The target is a transposase IS110-like N-terminal domain-containing protein from Actinomycetes.

Target sequence: MRLPLGIDVACRASHRATCTDATGEIHFSGRRFTTIPTDLERLWGSLPTTDAVVVIMEPTRNAWVPLAAWFQCHGAKVVLAPPEQSADLRDYYSKHAKNDRLDSRVLARLPLLHPERLRELSD

Starting nanobody, numbered sequentially along the chain: QVQLVESGGGLVQAGGSLRLSCAASGIIFSLNSMGWYRQAPGKERELVAGISRDGGITYYADSVKGRFTISRDNAKNTVYLQMNSLKPEDTAVYYCAASYNGSTKDAYWGQGTQVTVSS

A model of the two together, with the target as the first chain:
Amino acid sequence: MRLPLGIDVACRASHRATCTDATGEIHFSGRRFTTIPTDLERLWGSLPTTDAVVVIMEPTRNAWVPLAAWFQCHGAKVVLAPPEQSADLRDYYSKHAKNDRLDSRVLARLPLLHPERLRELSD
Amino acid sequence: QVQLVESGGGLVQAGGSLRLSCAASGIIFSLNSMGWYRQAPGKERELVAGISRDGGITYYADSVKGRFTISRDNAKNTVYLQMNSLKPEDTAVYYCAASYNGSTKDAYWGQGTQVTVSS
């Protein structure tokens, strides 16, 4: 299984990234980055290789689009957790978190815990 | 000029072990993630193992997990692949790759070293 990288995409703040191993154990959690090339290269350079990685994001608003394009262009697989298919996941995982977004730690674990809720972004 | 030089390949019996080394020059080694790839005749090159810049994150293909170990020594500008319990299916040319951003599109590649596992 590829290394999961869960990304909590933000509009007016830094994004957050969490990377786990195949069993869900944390390599790093909540690491901040922005959608500028030097930040993306620094994030990506902290990983073994992009073709070892699967990126998991919620496709809310528009901020995920340039990230998805960048990751695919650099060899990563991108999967999405659509809001309509994950509303109950947000209720369950965000019950004690005081916000409606899935945390990057939750997103990183979705391929292990809820693979049926994910859609692979083609190409 | 960037140079990646693999060594440690050869002929080995099934069940045996080999240790591959890749010595890098002309790059800032500690700023590059490193990977081992392999290519058997008539097949596409595949990722075998990868390691992050500081060695803190590793990846293994399912076919080698538990048998192969990637490591790096940033003081010696060298990445290693310890290959145990070798199988004939591991026969391939093994290449090391270095990438400052993790992408194979921007990677530097070595010339390769042949590993042949006889039954």

All structures here were modeled, so each effect on binding is a prediction and not a measurement.

## Design 1

The first mutations were G50P and Y59A in CDR2, and G102A and T104N in CDR3. On the target, G50 had grazed P48, Y59 had rested against L3, P48 and A52, G102 had hydrogen-bonded through its backbone to T49 and T50, and T104 had brushed T49 through D51.

Predicted binding improved, and this became the template. The pose shifted: P50 met target M1, P48 and T50, while A102 reached target W44 and L47 and kept the backbone bond to T50. A59 and N104 made only light contact. Binder S33 traded its hydrogen bond to P48 for bonds to T49, and framework Y37 lost its bonds to T49 and D51. The added nonpolar packing may have helped, though no mutation was tested alone.

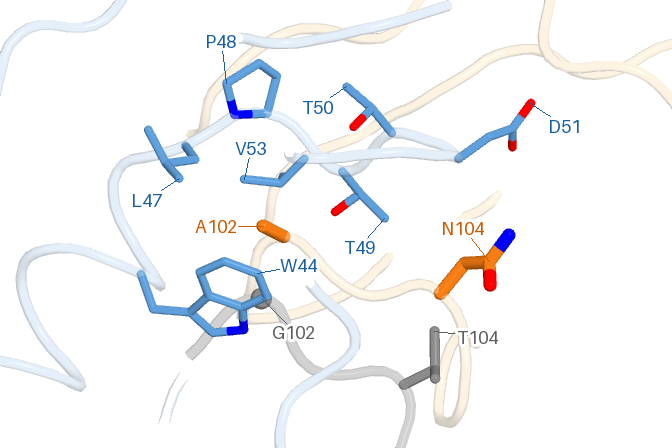
G102A and T104N near target W44, L47 and T49 through D51, with old side chains gray, new ones orange and target residues blue. These views use one predicted model apiece and draw its polar contacts as dashes; only those that persist from model to model count as bonds in the text.

## Design 2

R53N and I57V in CDR2 came with S99G and K105L in CDR3. R53 had contacted target G45, I57 had covered H27, F28 and P48, S99 had touched T49, and K105 had skimmed C73.

Predicted affinity fell sharply, and no reliable pose emerged. Shortening three contacting side chains may have removed too much packing.

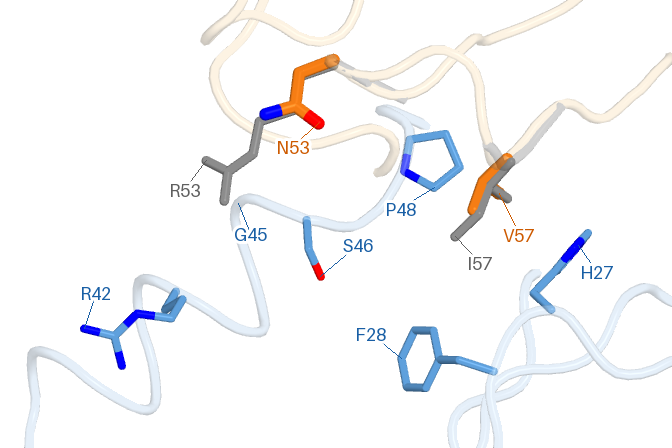
I57V and R53N overlaid on the template pose, near target H27, F28, G45 and P48.

## Design 3

Next came I51L, R53Y, I57L and S99Q. In the template, I51 lay at the edge of target P48, R53 against G45, I57 against H27, F28 and P48, and S99 against T49.

The predicted effect was strongly negative. The nanobody docked differently, with Y53 on target R2 and the other three new residues lacking stable contacts. Even isoleucine-to-leucine swaps alter shape, which may have contributed.

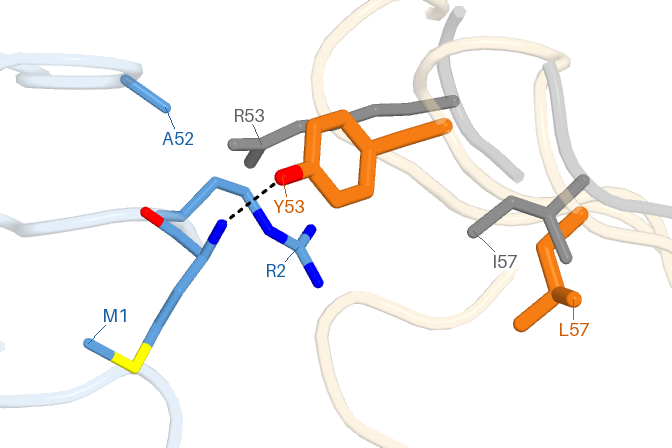
R53Y and I57L in superimposed binders, with target M1, R2 and A52.

## Design 4

I51T and T58S changed two CDR2 residues that only grazed the target, at P48 and H27 respectively.

This design was far inferior by the score and could not be placed with confidence. Such faint contacts do not explain that. Position 51 usually faces into a nanobody's core, so a polar threonine might have unsettled CDR2.

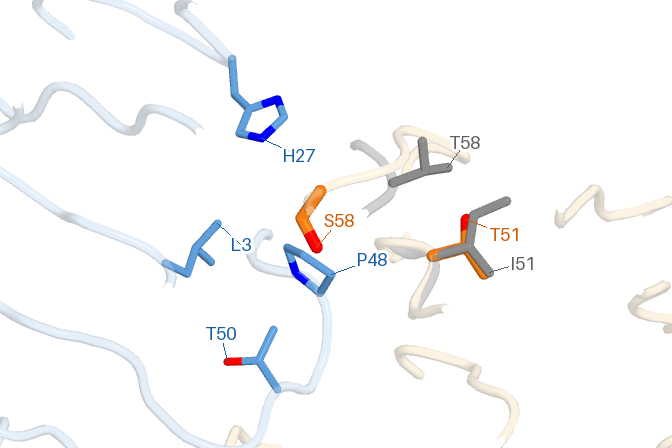
I51T and T58S overlaid on the template pose, near target H27 and P48.

## Design 5

P50D was paired with A102V. P50 had sat against target M1, P48 and T50, and A102 against target W44 and L47, its backbone bonded to T50.

Predicted binding was greatly reduced, leaving the pose uncertain. Aspartate would bring charge into a largely nonpolar contact, and branched valine might crowd W44. Either could account for the result.

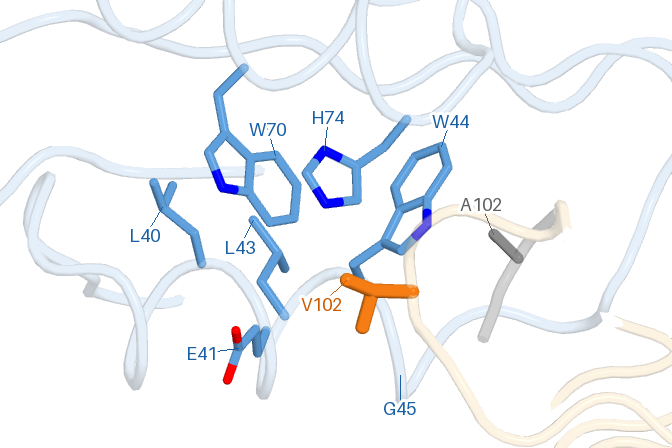
A102V overlaid on the template pose, near target L43, W44 and G45.

## Design 6

S99D and Y100R altered neighbors in CDR3. S99 had leaned on target T49, while Y100 had just reached G45.

Predicted affinity fell. R100 still skimmed G45, but D99 made no lasting contact. Although binder P50 gained contact with T49, the hydrogen bonds from S33 and N101 to that residue's backbone disappeared, as did the A102 bond to target T50. A carboxylate may have been unwelcome beside this backbone network.

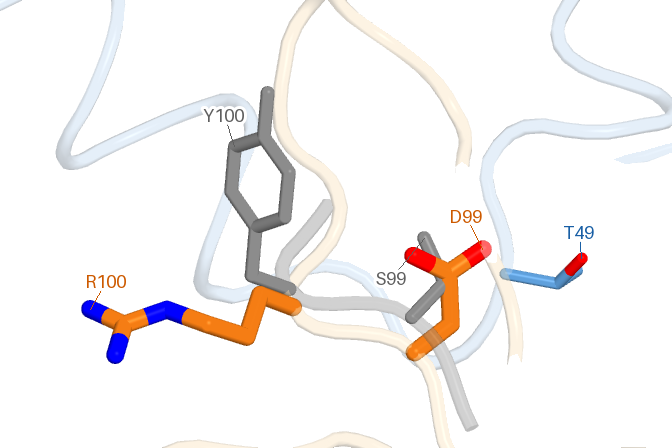
S99D and Y100R with target T49.

## Design 7

I51Y and S99L replaced residues that had, respectively, brushed target P48 and pressed against T49.

The predicted effect was heavily negative, with no dependable pose. Both replacements were larger, suggesting crowding within the nanobody or against T49.

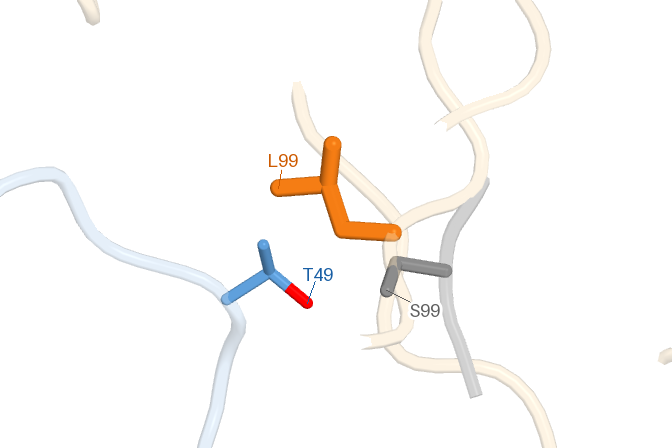
S99L overlaid on the template pose, beside target T49.

## Design 8

This design combined S52A, R53V, A59G and S103F. S52 had contacted target P48 and R53 had contacted G45. A59 had lightly touched M1, and S103 had skirted W44, T49 and H74.

By the score it was much inferior, and its placement was unresolved. Trimmed CDR2 contacts or the bulky ring in CDR3 could have been responsible.

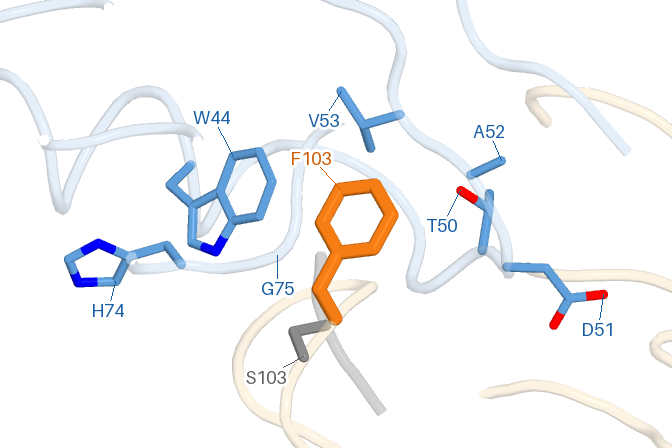
S103F overlaid on the template pose, near target W44, T50 and H74.

## Design 9

A102Y and S103R enlarged adjacent CDR3 residues. A102 had packed against target W44 and L47 and bonded to T50, with S103 loosely near W44, T49 and H74.

Predicted affinity dropped steeply. Y102 lay on target G45 instead, R103 only grazed H74, and binder N101 lost its backbone bond to T49. Tyrosine was probably too large for the space alanine had filled, though arginine may have contributed.

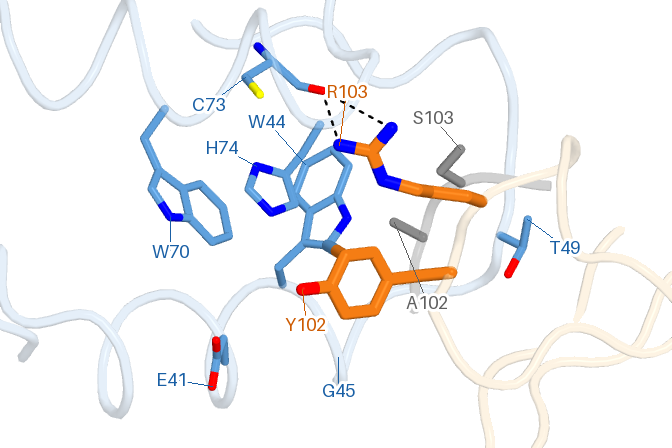
A102Y and S103R near target W44, G45, T49 and H74.

## Design 10

Y100R returned, this time with N101F. Y100 had been at the fringe of target G45, while N101 had rested on W44 and bonded through its backbone to T49.

Predicted binding improved, and both mutations entered the template. R100 stayed peripheral, and F101 kept both of asparagine's interactions. A phenyl ring plausibly suited the tryptophan surface better than an amide, although the two mutations were not separated. Arginine's acceptance here also pointed to S99D as the likelier problem in design 6.

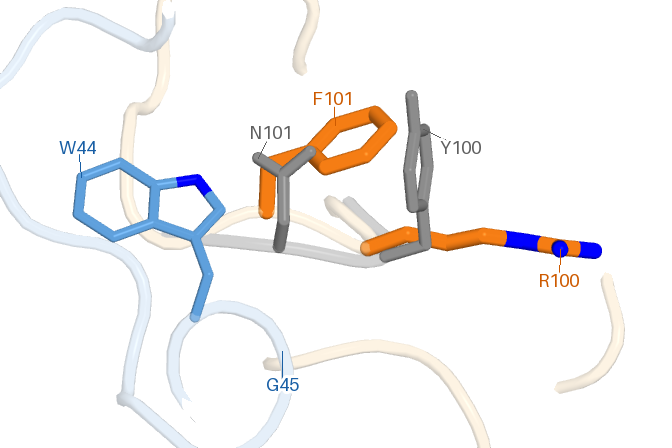
N101F and Y100R with target W44 and G45.

## Design 11

A59Y, F101N, A102G and N104T restored four starting residues. In the new template, A59 contacted target M1, F101 and A102 packed around W44 and bonded to T49 and T50, and N104 hydrogen-bonded to D51.

Predicted binding was severely reduced, with no trustworthy pose. P50 and R100 were not enough without the other four, perhaps because packing on W44 had been stripped back.

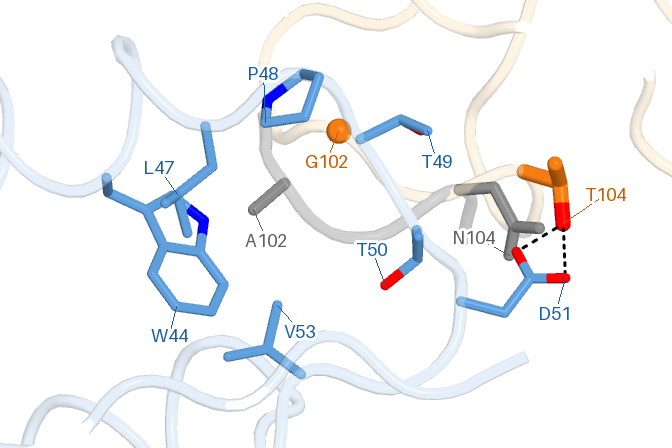
A102G and N104T near target W44, L47, T50 and D51.

## Design 12

S52Q and S103Y replaced two serines. S52 had lain against target P48, and S103 had glanced off W44, T49, T50 and H74.

The predicted effect was markedly negative, and the docking was uncertain. One or both sites may have lacked room for a longer side chain.

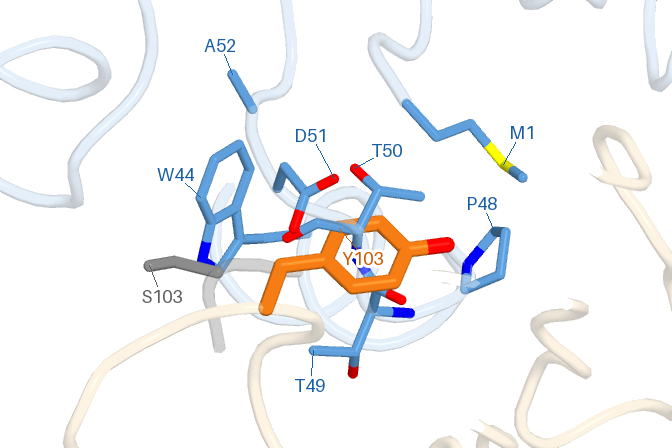
S103Y overlaid on the template pose, near target W44, T49 and T50.

## Design 13

S99P accompanied F101N. S99 had contacted target T49, and F101 had lain on W44 with its backbone bonded to T49.

Predicted affinity fell a long way, and no convincing pose remained. N101 had supported a pose in earlier designs, so suspicion fell more on proline, which restricts the backbone and might have distorted CDR3.

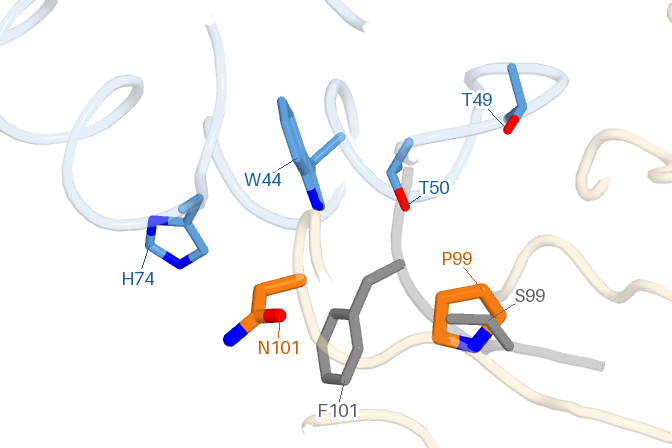
F101N and S99P near target W44, T49 and T50.

## Design 14

S99R was combined with S103Y. The first serine had sat against target T49, the second at the margins of W44, T49, T50 and H74.

The result was far inferior by the score, without a settled pose. Two large side chains may have kept CDR3 from approaching the target backbone.

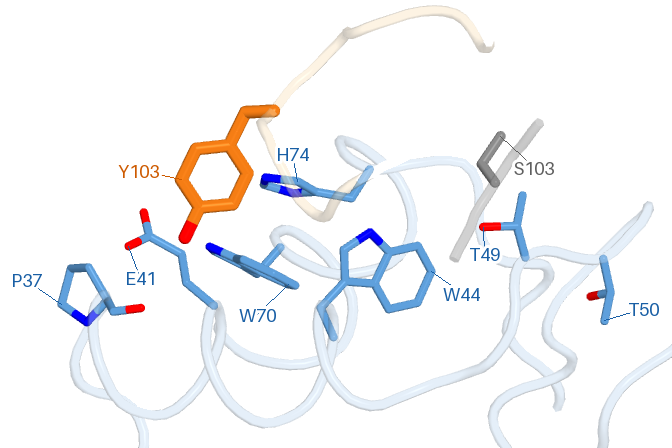
S103Y overlaid on the template pose, near target W44, T49 and H74.

## Design 15

The mutations were S33R in CDR1, I57K, F101H and S103G. S33 had touched target P48 and hydrogen-bonded to T49, and I57 had covered H27, F28 and P48. F101 had engaged W44 and T49, with S103 lightly touching both.

Predicted binding was much reduced, and no pose was well supported. Arginine could hardly copy serine's short-range bonds, while lysine and histidine would make two hydrophobic contacts more polar. Their separate costs remained unknown.

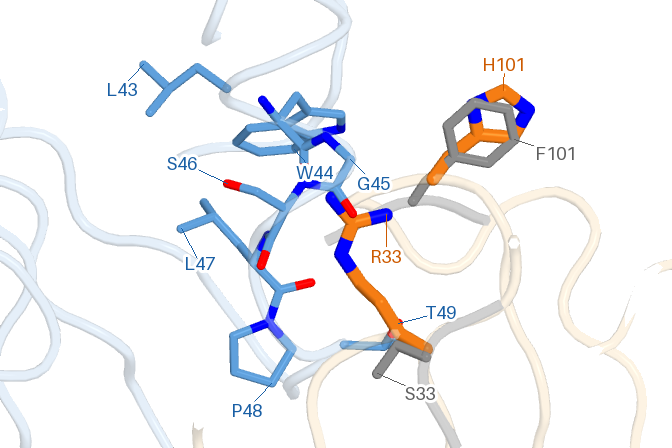
S33R and F101H overlaid on the template pose, near target W44, P48 and T49.

## Design 16

S33Y, I57F, S99I and S103K each added bulk. The three serines had all bordered target T49, with S33 hydrogen-bonded to it, and I57 had fitted against H27, F28 and P48.

Predicted affinity fell substantially, and the pose was indeterminate. Crowding around T49 was a plausible cause.

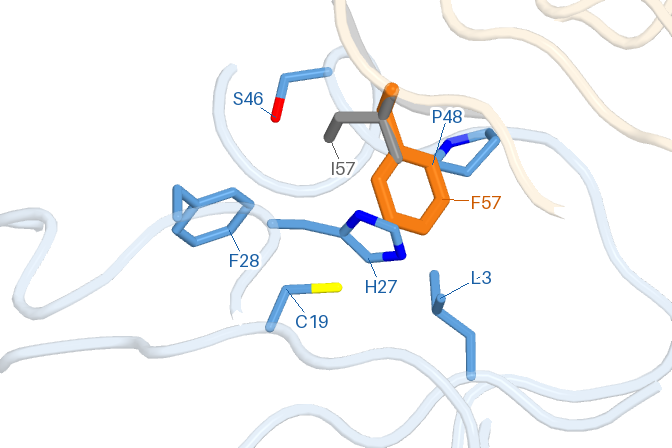
I57F overlaid on the template pose, near target H27, F28 and P48.

## What the predictions favor

Design 10 was the best overall, carrying G50P, Y59A, Y100R, N101F, G102A and T104N. It was far superior to the start by the score, with a confidently modeled interface.

Final sequence: QVQLVESGGGLVQAGGSLRLSCAASGIIFSLNSMGWYRQAPGKERELVAPISRDGGITAYADSVKGRFTISRDNAKNTVYLQMNSLKPEDTAVYYCAASRFASNKDAYWGQGTQVTVSS

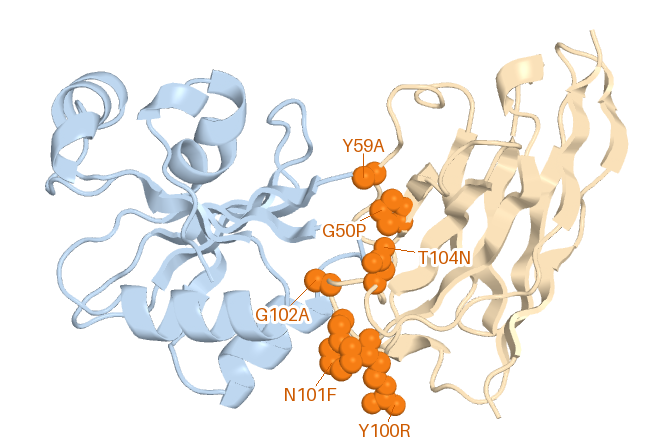
The final complex, with the target pale blue, the binder pale orange and side chains that differ from the start as orange spheres.

The predictions favor a close fit along the target's P48 to D51 loop. Binder S33 supplies a small hydrogen-bonding side chain at T49, the backbones of 101 and 102 bond to T49 and T50, and N104 offers an amide to D51. Nonpolar packing surrounds these bonds: aromatic F101 and small A102 on target W44, I57 on H27, F28 and P48, and P50, A59 and framework L47 on M1. Binder S52 and R53 add contacts with P48 and G45.

The models argue for keeping I51 and the serines at 33, 52, 99 and 103, and for avoiding charge at 50 or 57 and anything larger than alanine at 102. Position 100 appears more permissive. Since every design changed several residues, these preferences remain inferences from combinations.